# Tuning a helical minibinder against a nuclear transport factor 2 family protein

The target was a nuclear transport factor 2 family protein from Rhodobacterales, possibly one domain of a longer chain.

Target sequence: MTAETIARPLTAADKIEIQELISEYSYHEDTGNAAAWGALFTEDGQFCGRNKPPVIGRGNLVAFAERRWRDKPQVHNRAHWVSNILIRATPEGAAAQSYQMSIDRDGADFKIADLTGKEDELRQENGRWRFHLRRVVELNR

The starting design was a 75-residue minibinder: GKAEQLKSLDDQKSPVEKDLDKLDEIEKATNARAKKGGGPSGKQKAILSAVAEKRKAASALHIKLQKKRAKVAAQ

Predicted structure:
Amino acid sequence: MTAETIARPLTAADKIEIQELISEYSYHEDTGNAAAWGALFTEDGQFCGRNKPPVIGRGNLVAFAERRWRDKPQVHNRAHWVSNILIRATPEGAAAQSYQMSIDRDGADFKIADLTGKEDELRQENGRWRFHLRRVVELNR
Amino acid sequence: GKAEQLKSLDDQKSPVEKDLDKLDEIEKATNARAKKGGGPSGKQKAILSAVAEKRKAASALHIKLQKKRAKVAAQ
Repeated sequence: MTAETIARPLTAADKIEIQELISEYSYHEDTGNAAAWGALFTEDGQFCGRNKPPVIGRGNLVAFAERRWRDKPQVHNRAHWVSNILIRATPEGAAAQSYQMSIDRDGADFKIADLTGKEDELRQENGRWRFHLRRVVELNR
Repeated sequence: GKAEQLKSLDDQKSPVEKDLDKLDEIEKATNARAKKGGGPSGKQKAILSAVAEKRKAASALHIKLQKKRAKVAAQ
């Protein structure tokens, strides 16, 4: 048995840090802070949107977030709400799953635009938890 | 050099990204019309199938370029 096959237990501090990482993702996405958003991923990290090819690598992730903020005006009226966060240890670090609700402002109204899940693979890089892979998934209903 | 290689890869990625965006818009519009019609017509199914095939090819190229860019950036 090698170290790669044994999951190291997660501390309470690890779980708090991972929960904050997940919240930071939404804050940076919703405020258009592409550099901070991309920094939440490992250098070789990936984001897989629903039914879309992955975005691979921190440089590409920053560019993707910049393009989305610049080119899609609807994102300026959107907030993401995350809940139902489950975190577990894996041999490579940690994994998480969560629910995410997208809320759009439409004049004086707020509307739920989407309800999805996230499936995350997490790694420590330079002493901090980061997304190695974040995948948008359909909630099965 | 490194900077020239990154710019060359970004220049190659840009048109692929534009193609993927256009395919997404076509799929979205087609699905919306199909939903209003109670499901996709034969013509709409053909459009969706062509979009899927083109997305697969463009996605494979985009992934290849992104991986090359990540390797160059890490040098």

The site on the target comprised a loop from R50 to I56, a helical stretch bearing G59, N60, A63, F64, R67, R70 and D71, and K72 in the next loop. The binder faced it with two helices. Every structure and outcome here came from a model's predictions, not from experiment.

Each mutant was built on the best design so far, the working design, and compared with it. All substitutions were in the binder.

## H62→S

What H62→S did to predicted binding was strengthen it greatly. H62, on helix 2, had no stable contact, and serine only grazed target P53, but the pose shifted. Binder D10 gained a salt bridge to target R67 and binder S14 a hydrogen bond to target R70. Binder K13 left target N60 to rest on R67, while binder I63 came off target P54. Removing the bulky ring may have let the binder settle differently. This became the working design.

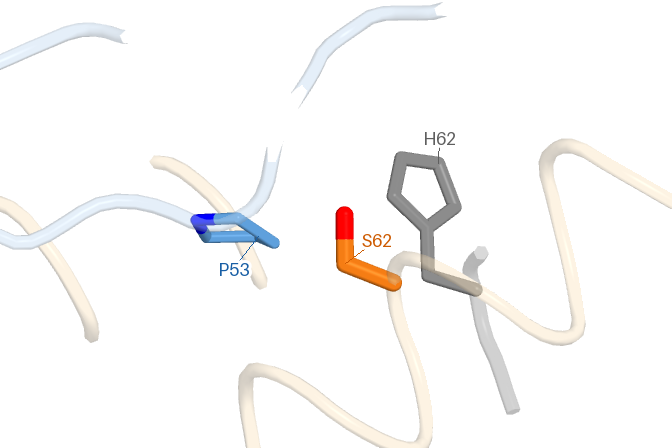
H62→S near target P53, with the old side chain gray, the new one orange and target residues blue. In every panel, a dashed line is a polar contact in that particular model; a bond that most other predictions lack is treated as absent in the text.

## K28→D

Given K28→D, the model expected much diminished binding. K28, on helix 1, had sat near the similarly positive target R50, so an acid looked sensible, but aspartate found no lasting partner. The pose moved, and binder D10, K13 and S14 lost their hold on target R67 and R70. New helix 2 packing on target P54 and I56 apparently did not compensate, and the mutant was dropped.

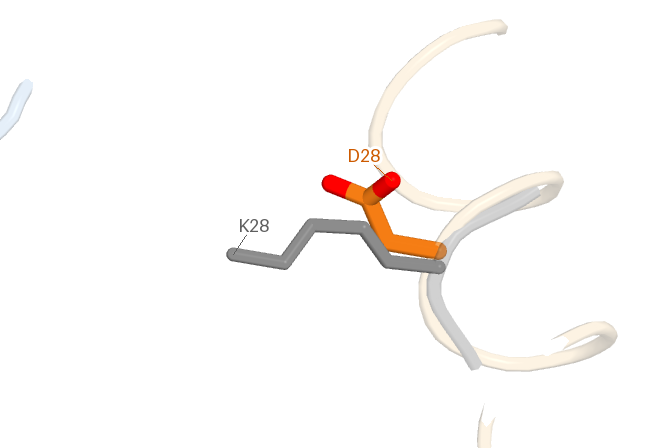
K28→D, with the old binder laid onto the new pose and no target residue close enough to draw.

## K28→E and Q66→K

With K28→E and Q66→K made together, binding was predicted to be far poorer, and the model could not place the binder reliably. Q66, on helix 2, had hydrogen-bonded to target N60 and the backbone of target P54 and I56. Lysine cannot both donate and accept hydrogen bonds as an amide does, though either substitution could have been responsible. Neither was kept.

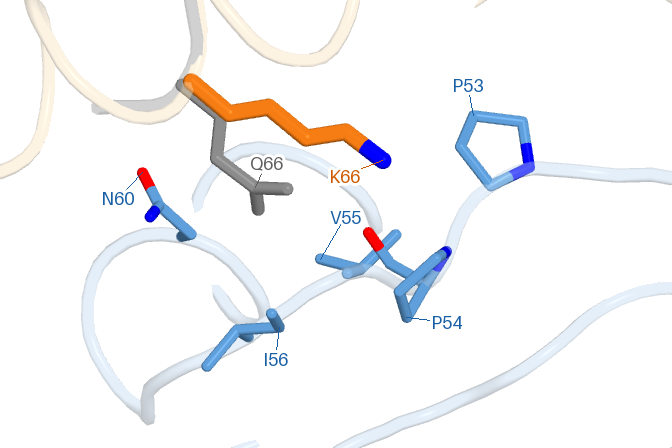
Q66→K laid onto the earlier pose, with target P53, P54, V55, I56 and N60.

## E27→H

Modelled binding after E27→H deteriorated sharply. E27, on helix 1, had hydrogen-bonded to target N51, which histidine merely brushed. Despite some new contacts elsewhere, binder D10, K13 and S14 again let go of target R67 and R70, suggesting that a local change had unsettled the helix farther along. E27 stayed.

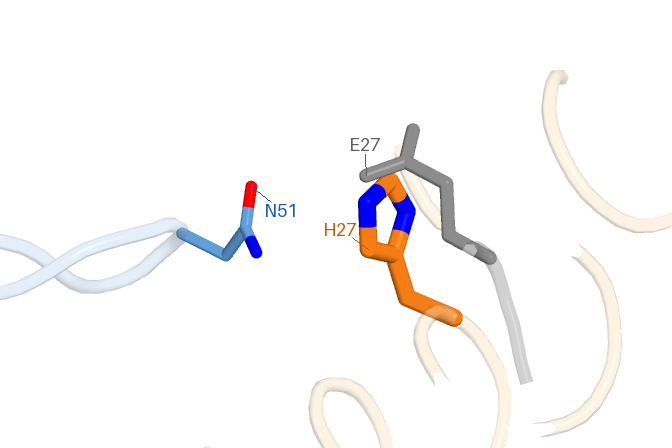
E27→H beside target N51.

## P15→V and K28→D

Introducing P15→V and K28→D raised predicted binding. Position 15, on helix 1, had no stable target contact before or after, and D28 only skimmed target R50. Binder R55 gained a hydrogen bond to the backbone of target N51, while binder Q66 lost its side-chain bond to target N60.

Since K28→D alone had fared badly, valine made the difference in this background, perhaps by regularizing the helix, as proline lacks a backbone NH. P15→V was never tried alone. Both entered the working design.

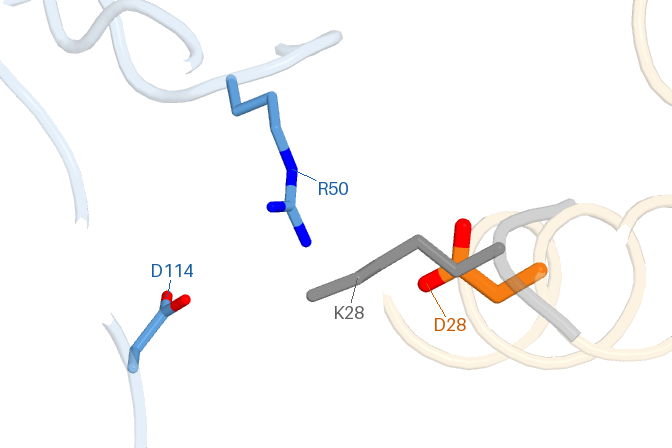
K28→D with target R50 and D114.

## E17→A

The computed effect of E17→A on binding was strongly unfavorable. E17, on helix 1, had lain against target F64 and R67 and formed a salt bridge with the arginine. Alanine, short and uncharged, scarcely reached R67. The polar links from binder D10 and S14 to the target helix also went, so E17 probably steadied that whole patch. It was retained.

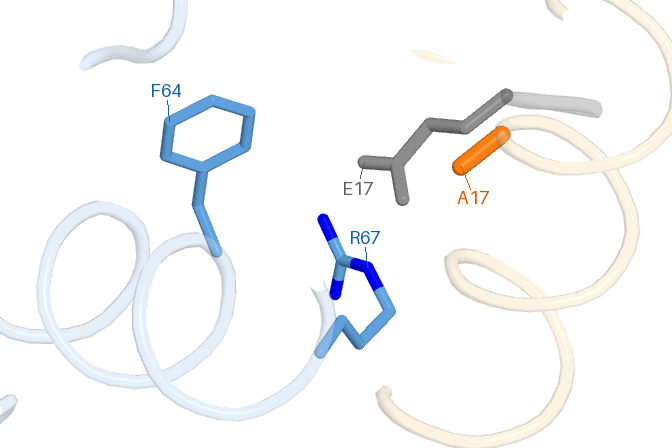
E17→A with target F64 and R67.

## Q66→L

What Q66→L did to expected binding was weaken it severely, leaving no trustworthy pose. Leucine is close to glutamine in size but cannot hydrogen-bond to the backbone of target P54 and I56. This single substitution suggested that the loop's exposed backbone needed a polar partner. Q66 stayed.

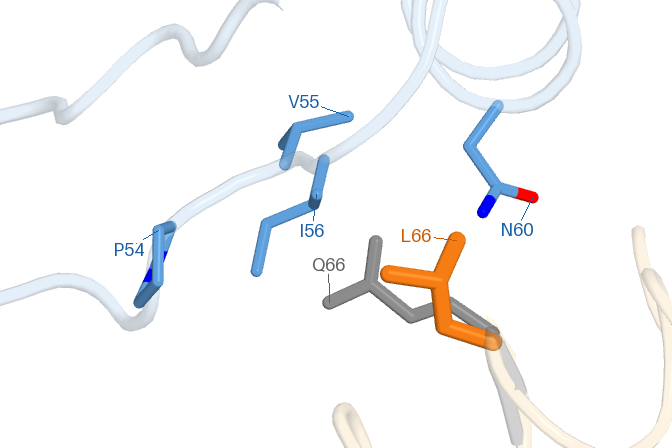
Q66→L laid onto the earlier pose, with target P54, V55, I56 and N60.

## K13→L

Given K13→L, the model expected improved binding. K13, on helix 1, had rested on target R67, bringing two positive charges together. Leucine kept the packing without the repulsion, a plausible benefit because much of an arginine side chain can serve as a packing surface. Binder S62 and I63 also settled onto target P53 and P54, although binder S14 lost its bond to target R70. L13 joined the working design.

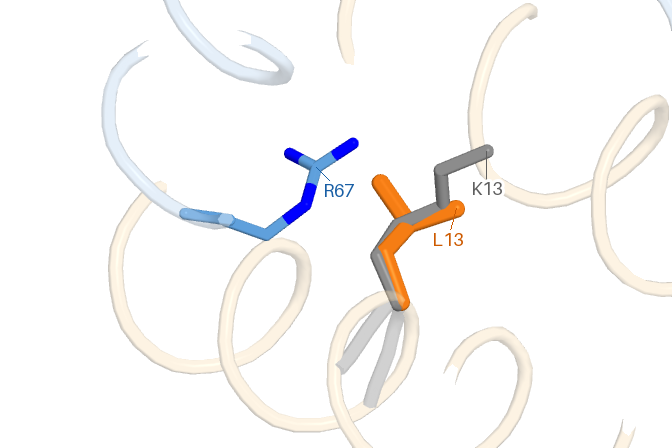
K13→L against target R67.

## S14→E and R69→Q

With S14→E and R69→Q, binding was likely to be much poorer, according to the model. On helix 1, S14 had hydrogen-bonded to target D71; glutamate formed a salt bridge with target R70 but put negative charge beside D71. On helix 2, R69 had lain on target A63, near target R67, whereas glutamine hydrogen-bonded to target N60. Binder D10 and L13 both lost R67, so the new bonds may have cost better ones. The pair was discarded.

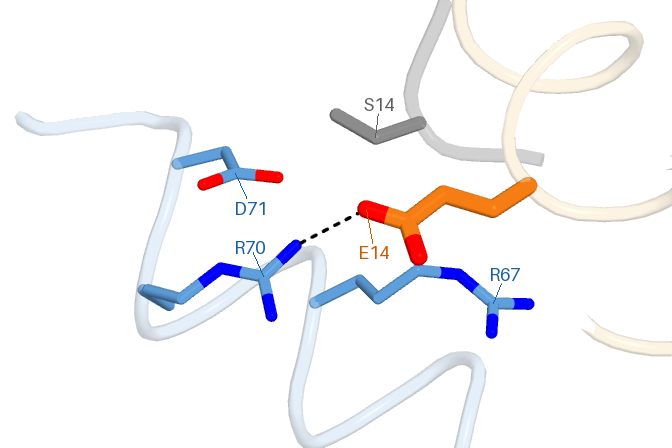
S14→E among target R67, R70 and D71.

## L20→K and R69→D

Predicted binding after L20→K and R69→D deteriorated markedly. L20, on helix 1, had covered target K52 and P53, and lysine kept only the proline. D69 gave up target A63 and hardly touched target N60, while binder S62 came off P53. Lost packing may have outweighed relief of the repulsion between binder R69 and target R67, but the two effects could not be separated. Neither substitution was kept.

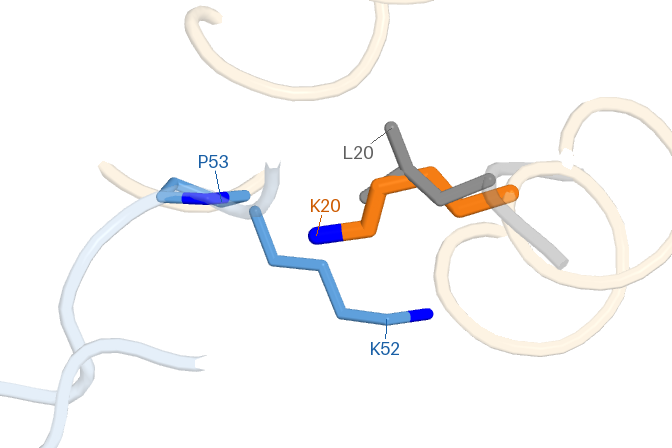
L20→K with target K52 and P53.

## D10→P and L13→M

Introducing D10→P and L13→M lowered modelled binding substantially. Methionine still lay on target R67, as leucine had, but proline gave up the salt bridge from D10 and only grazed target R67 and R70. That loss, or proline's strain on helix 1, was a reasonable suspect, though neither substitution was tested alone. The working design stood.

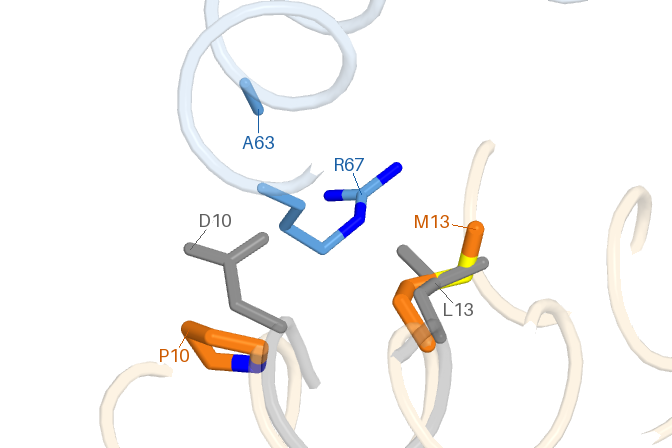
D10→P and L13→M with target A63 and R67.

## E17→R

The predicted effect of E17→R on binding was highly unfavorable. Arginine lay against target R67, but replaced a salt bridge with like charges and lost target F64. Binder D10, L13 and S14 lost their contacts too. Together with the alanine result, this suggested that a long side chain was not enough and the negative charge mattered. E17 was kept.

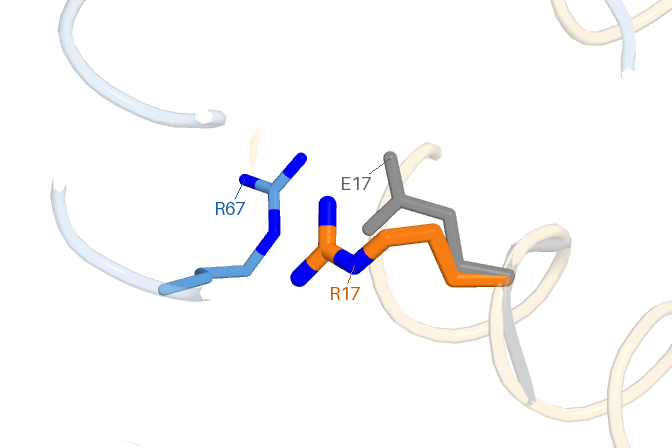
E17→R beside target R67, with the old binder laid onto the new pose.

## L13→Y and Q66→Y

What L13→Y and Q66→Y did to computed binding was weaken it drastically, and no dependable pose emerged. Large rings replaced both the leucine on target R67 and the glutamine bonded to the target loop. Crowding or lost hydrogen bonds could have been the cause, at either position. Both were dropped.

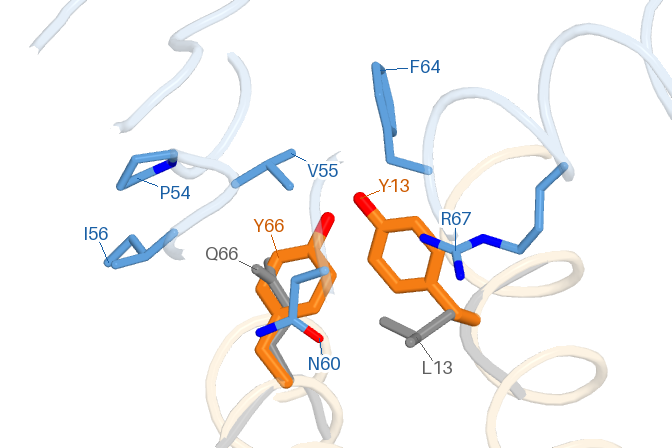
L13→Y and Q66→Y with target P54, V55, I56, N60, F64 and R67.

## E27→D

Given E27→D, the model expected essentially unaltered binding. By now E27 only brushed target N51, so the shorter acid, which made no stable contact, had little to lose. Unlike the earlier histidine, it also preserved the charge. The working design kept E27.

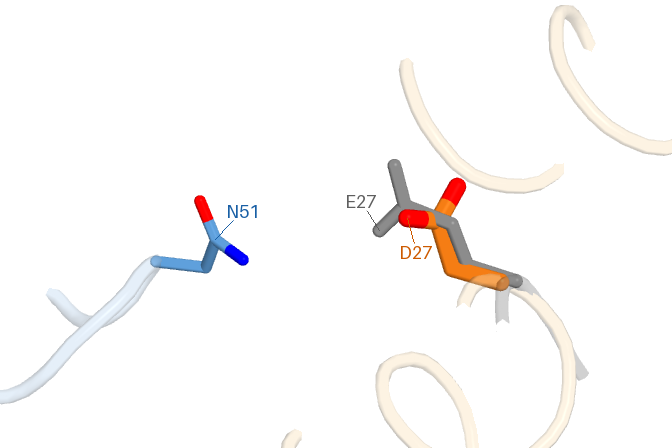
E27→D near target N51.

## E17→L and L20→D

With E17→L and L20→D, binding was predicted to be far poorer. L17 lay on target K72 instead of F64 and R67. D20 formed a salt bridge with target K52 but gave up leucine's packing, and binder I63 slipped off target P53. The result fitted the earlier losses at position 17, although D20 may have contributed. The mutant was set aside.

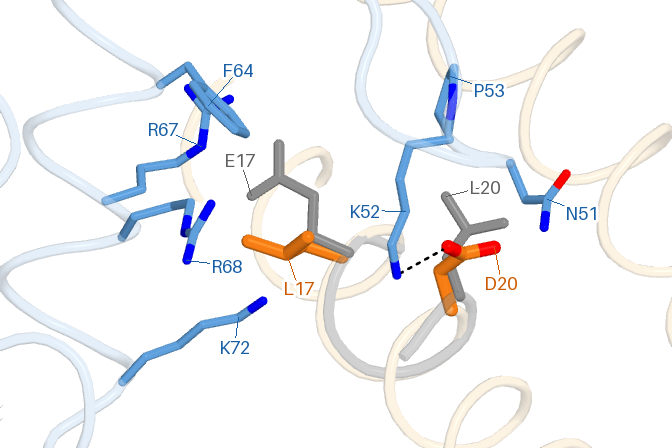
E17→L and L20→D with target N51, K52, P53, F64, R67, R68 and K72.

## S62→V

Modelled binding after S62→V remained comparable. Valine rested on target P53 just as serine had, so the hydroxyl seemed dispensable and the extra hydrophobic surface brought no clear gain. S62 stayed.

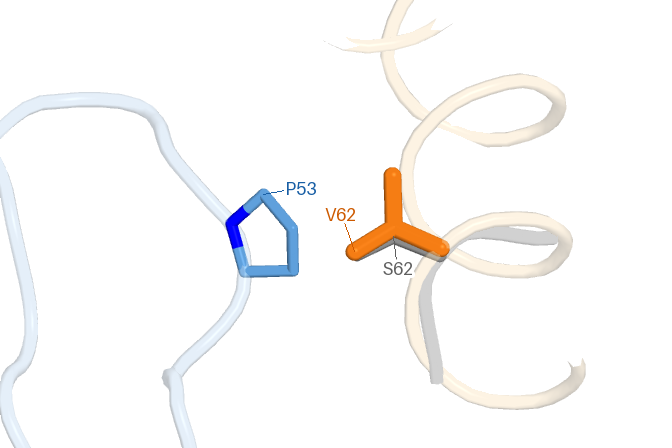
S62→V against target P53.

## E17→A and Q66→L

Introducing E17→A and Q66→L lowered expected binding greatly. A17 lost target F64 and R67 and only skimmed target P53 and V55. L66 lay on target P54 without glutamine's hydrogen bonds. Each substitution had been damaging alone, and the pair was not kept.

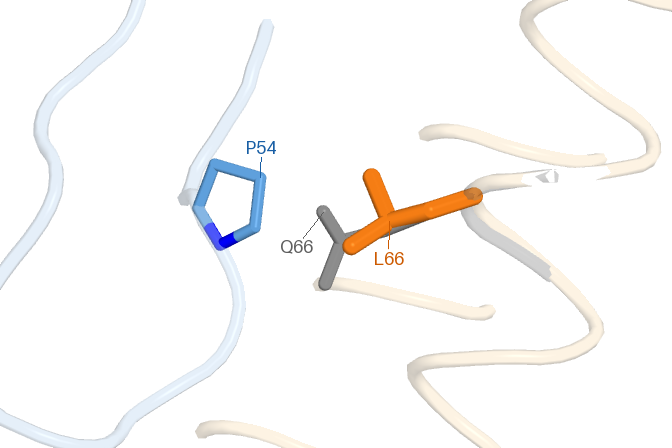
Q66→L by target P54, with the old binder laid onto the new pose.

## Q12→M

The computed effect of Q12→M on binding was essentially null. Neither side chain at this helix 1 position made lasting contact with the target, which probably explained the indifference. Q12 remained.

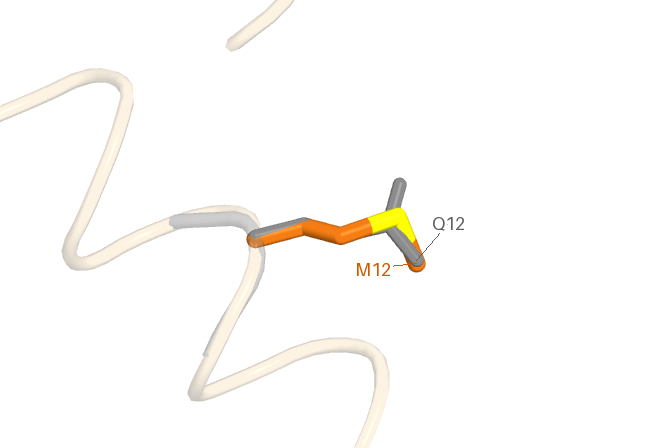
Q12→M, with no target residue close enough to draw.

## S62→N

What S62→N did to predicted binding was leave it about as it was. Asparagine lay on target P53, as serine and valine had, suggesting that compact side chains fitted here whether polar or not. Serine was retained.

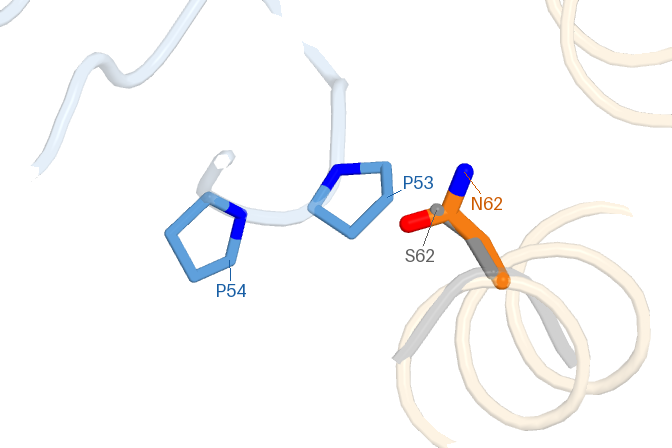
S62→N with target P53 and P54.

## The final design

The best design carried K13→L, P15→V, K28→D and H62→S. It was predicted to bind far better than the start, with a confidently modelled interface.

Final sequence: GKAEQLKSLDDQLSVVEKDLDKLDEIEDATNARAKKGGGPSGKQKAILSAVAEKRKAASALSIKLQKKRAKVAAQ

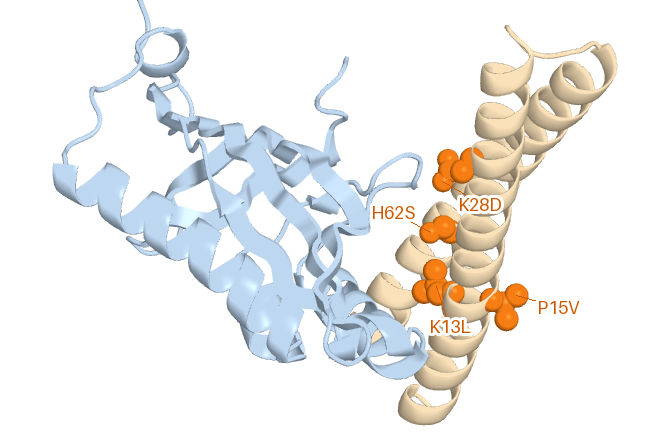
The final complex, with the target pale blue, the binder pale orange and side chains that differ from the start as orange spheres.

## What this target wants from a binder

The predictions favored surrounding target R67 with acids at binder positions 10 and 17 and a leucine at 13. E17, which also lay on target F64, had the clearest support. Binder S14 bonded to target D71, while binder D21 and D24 paired with target K52, and D21 with target K72 too, though these two acids were never varied.

At the loop, the predictions favored binder Q66, with its amide bonded to the backbone of target P54 and I56. Target P53 was covered by binder L20, S59, I63 and a compact residue at 62, and binder R55 held target N51. Acids at binder position 27 fared well, and D28 was favored only alongside V15.

The predictions argued against positive charge at binder positions 13 and 17, histidine at 27 or 62, and any of the tested replacements for Q66. They also discouraged adding a salt bridge at the expense of existing packing, as mutants that did so fared worse.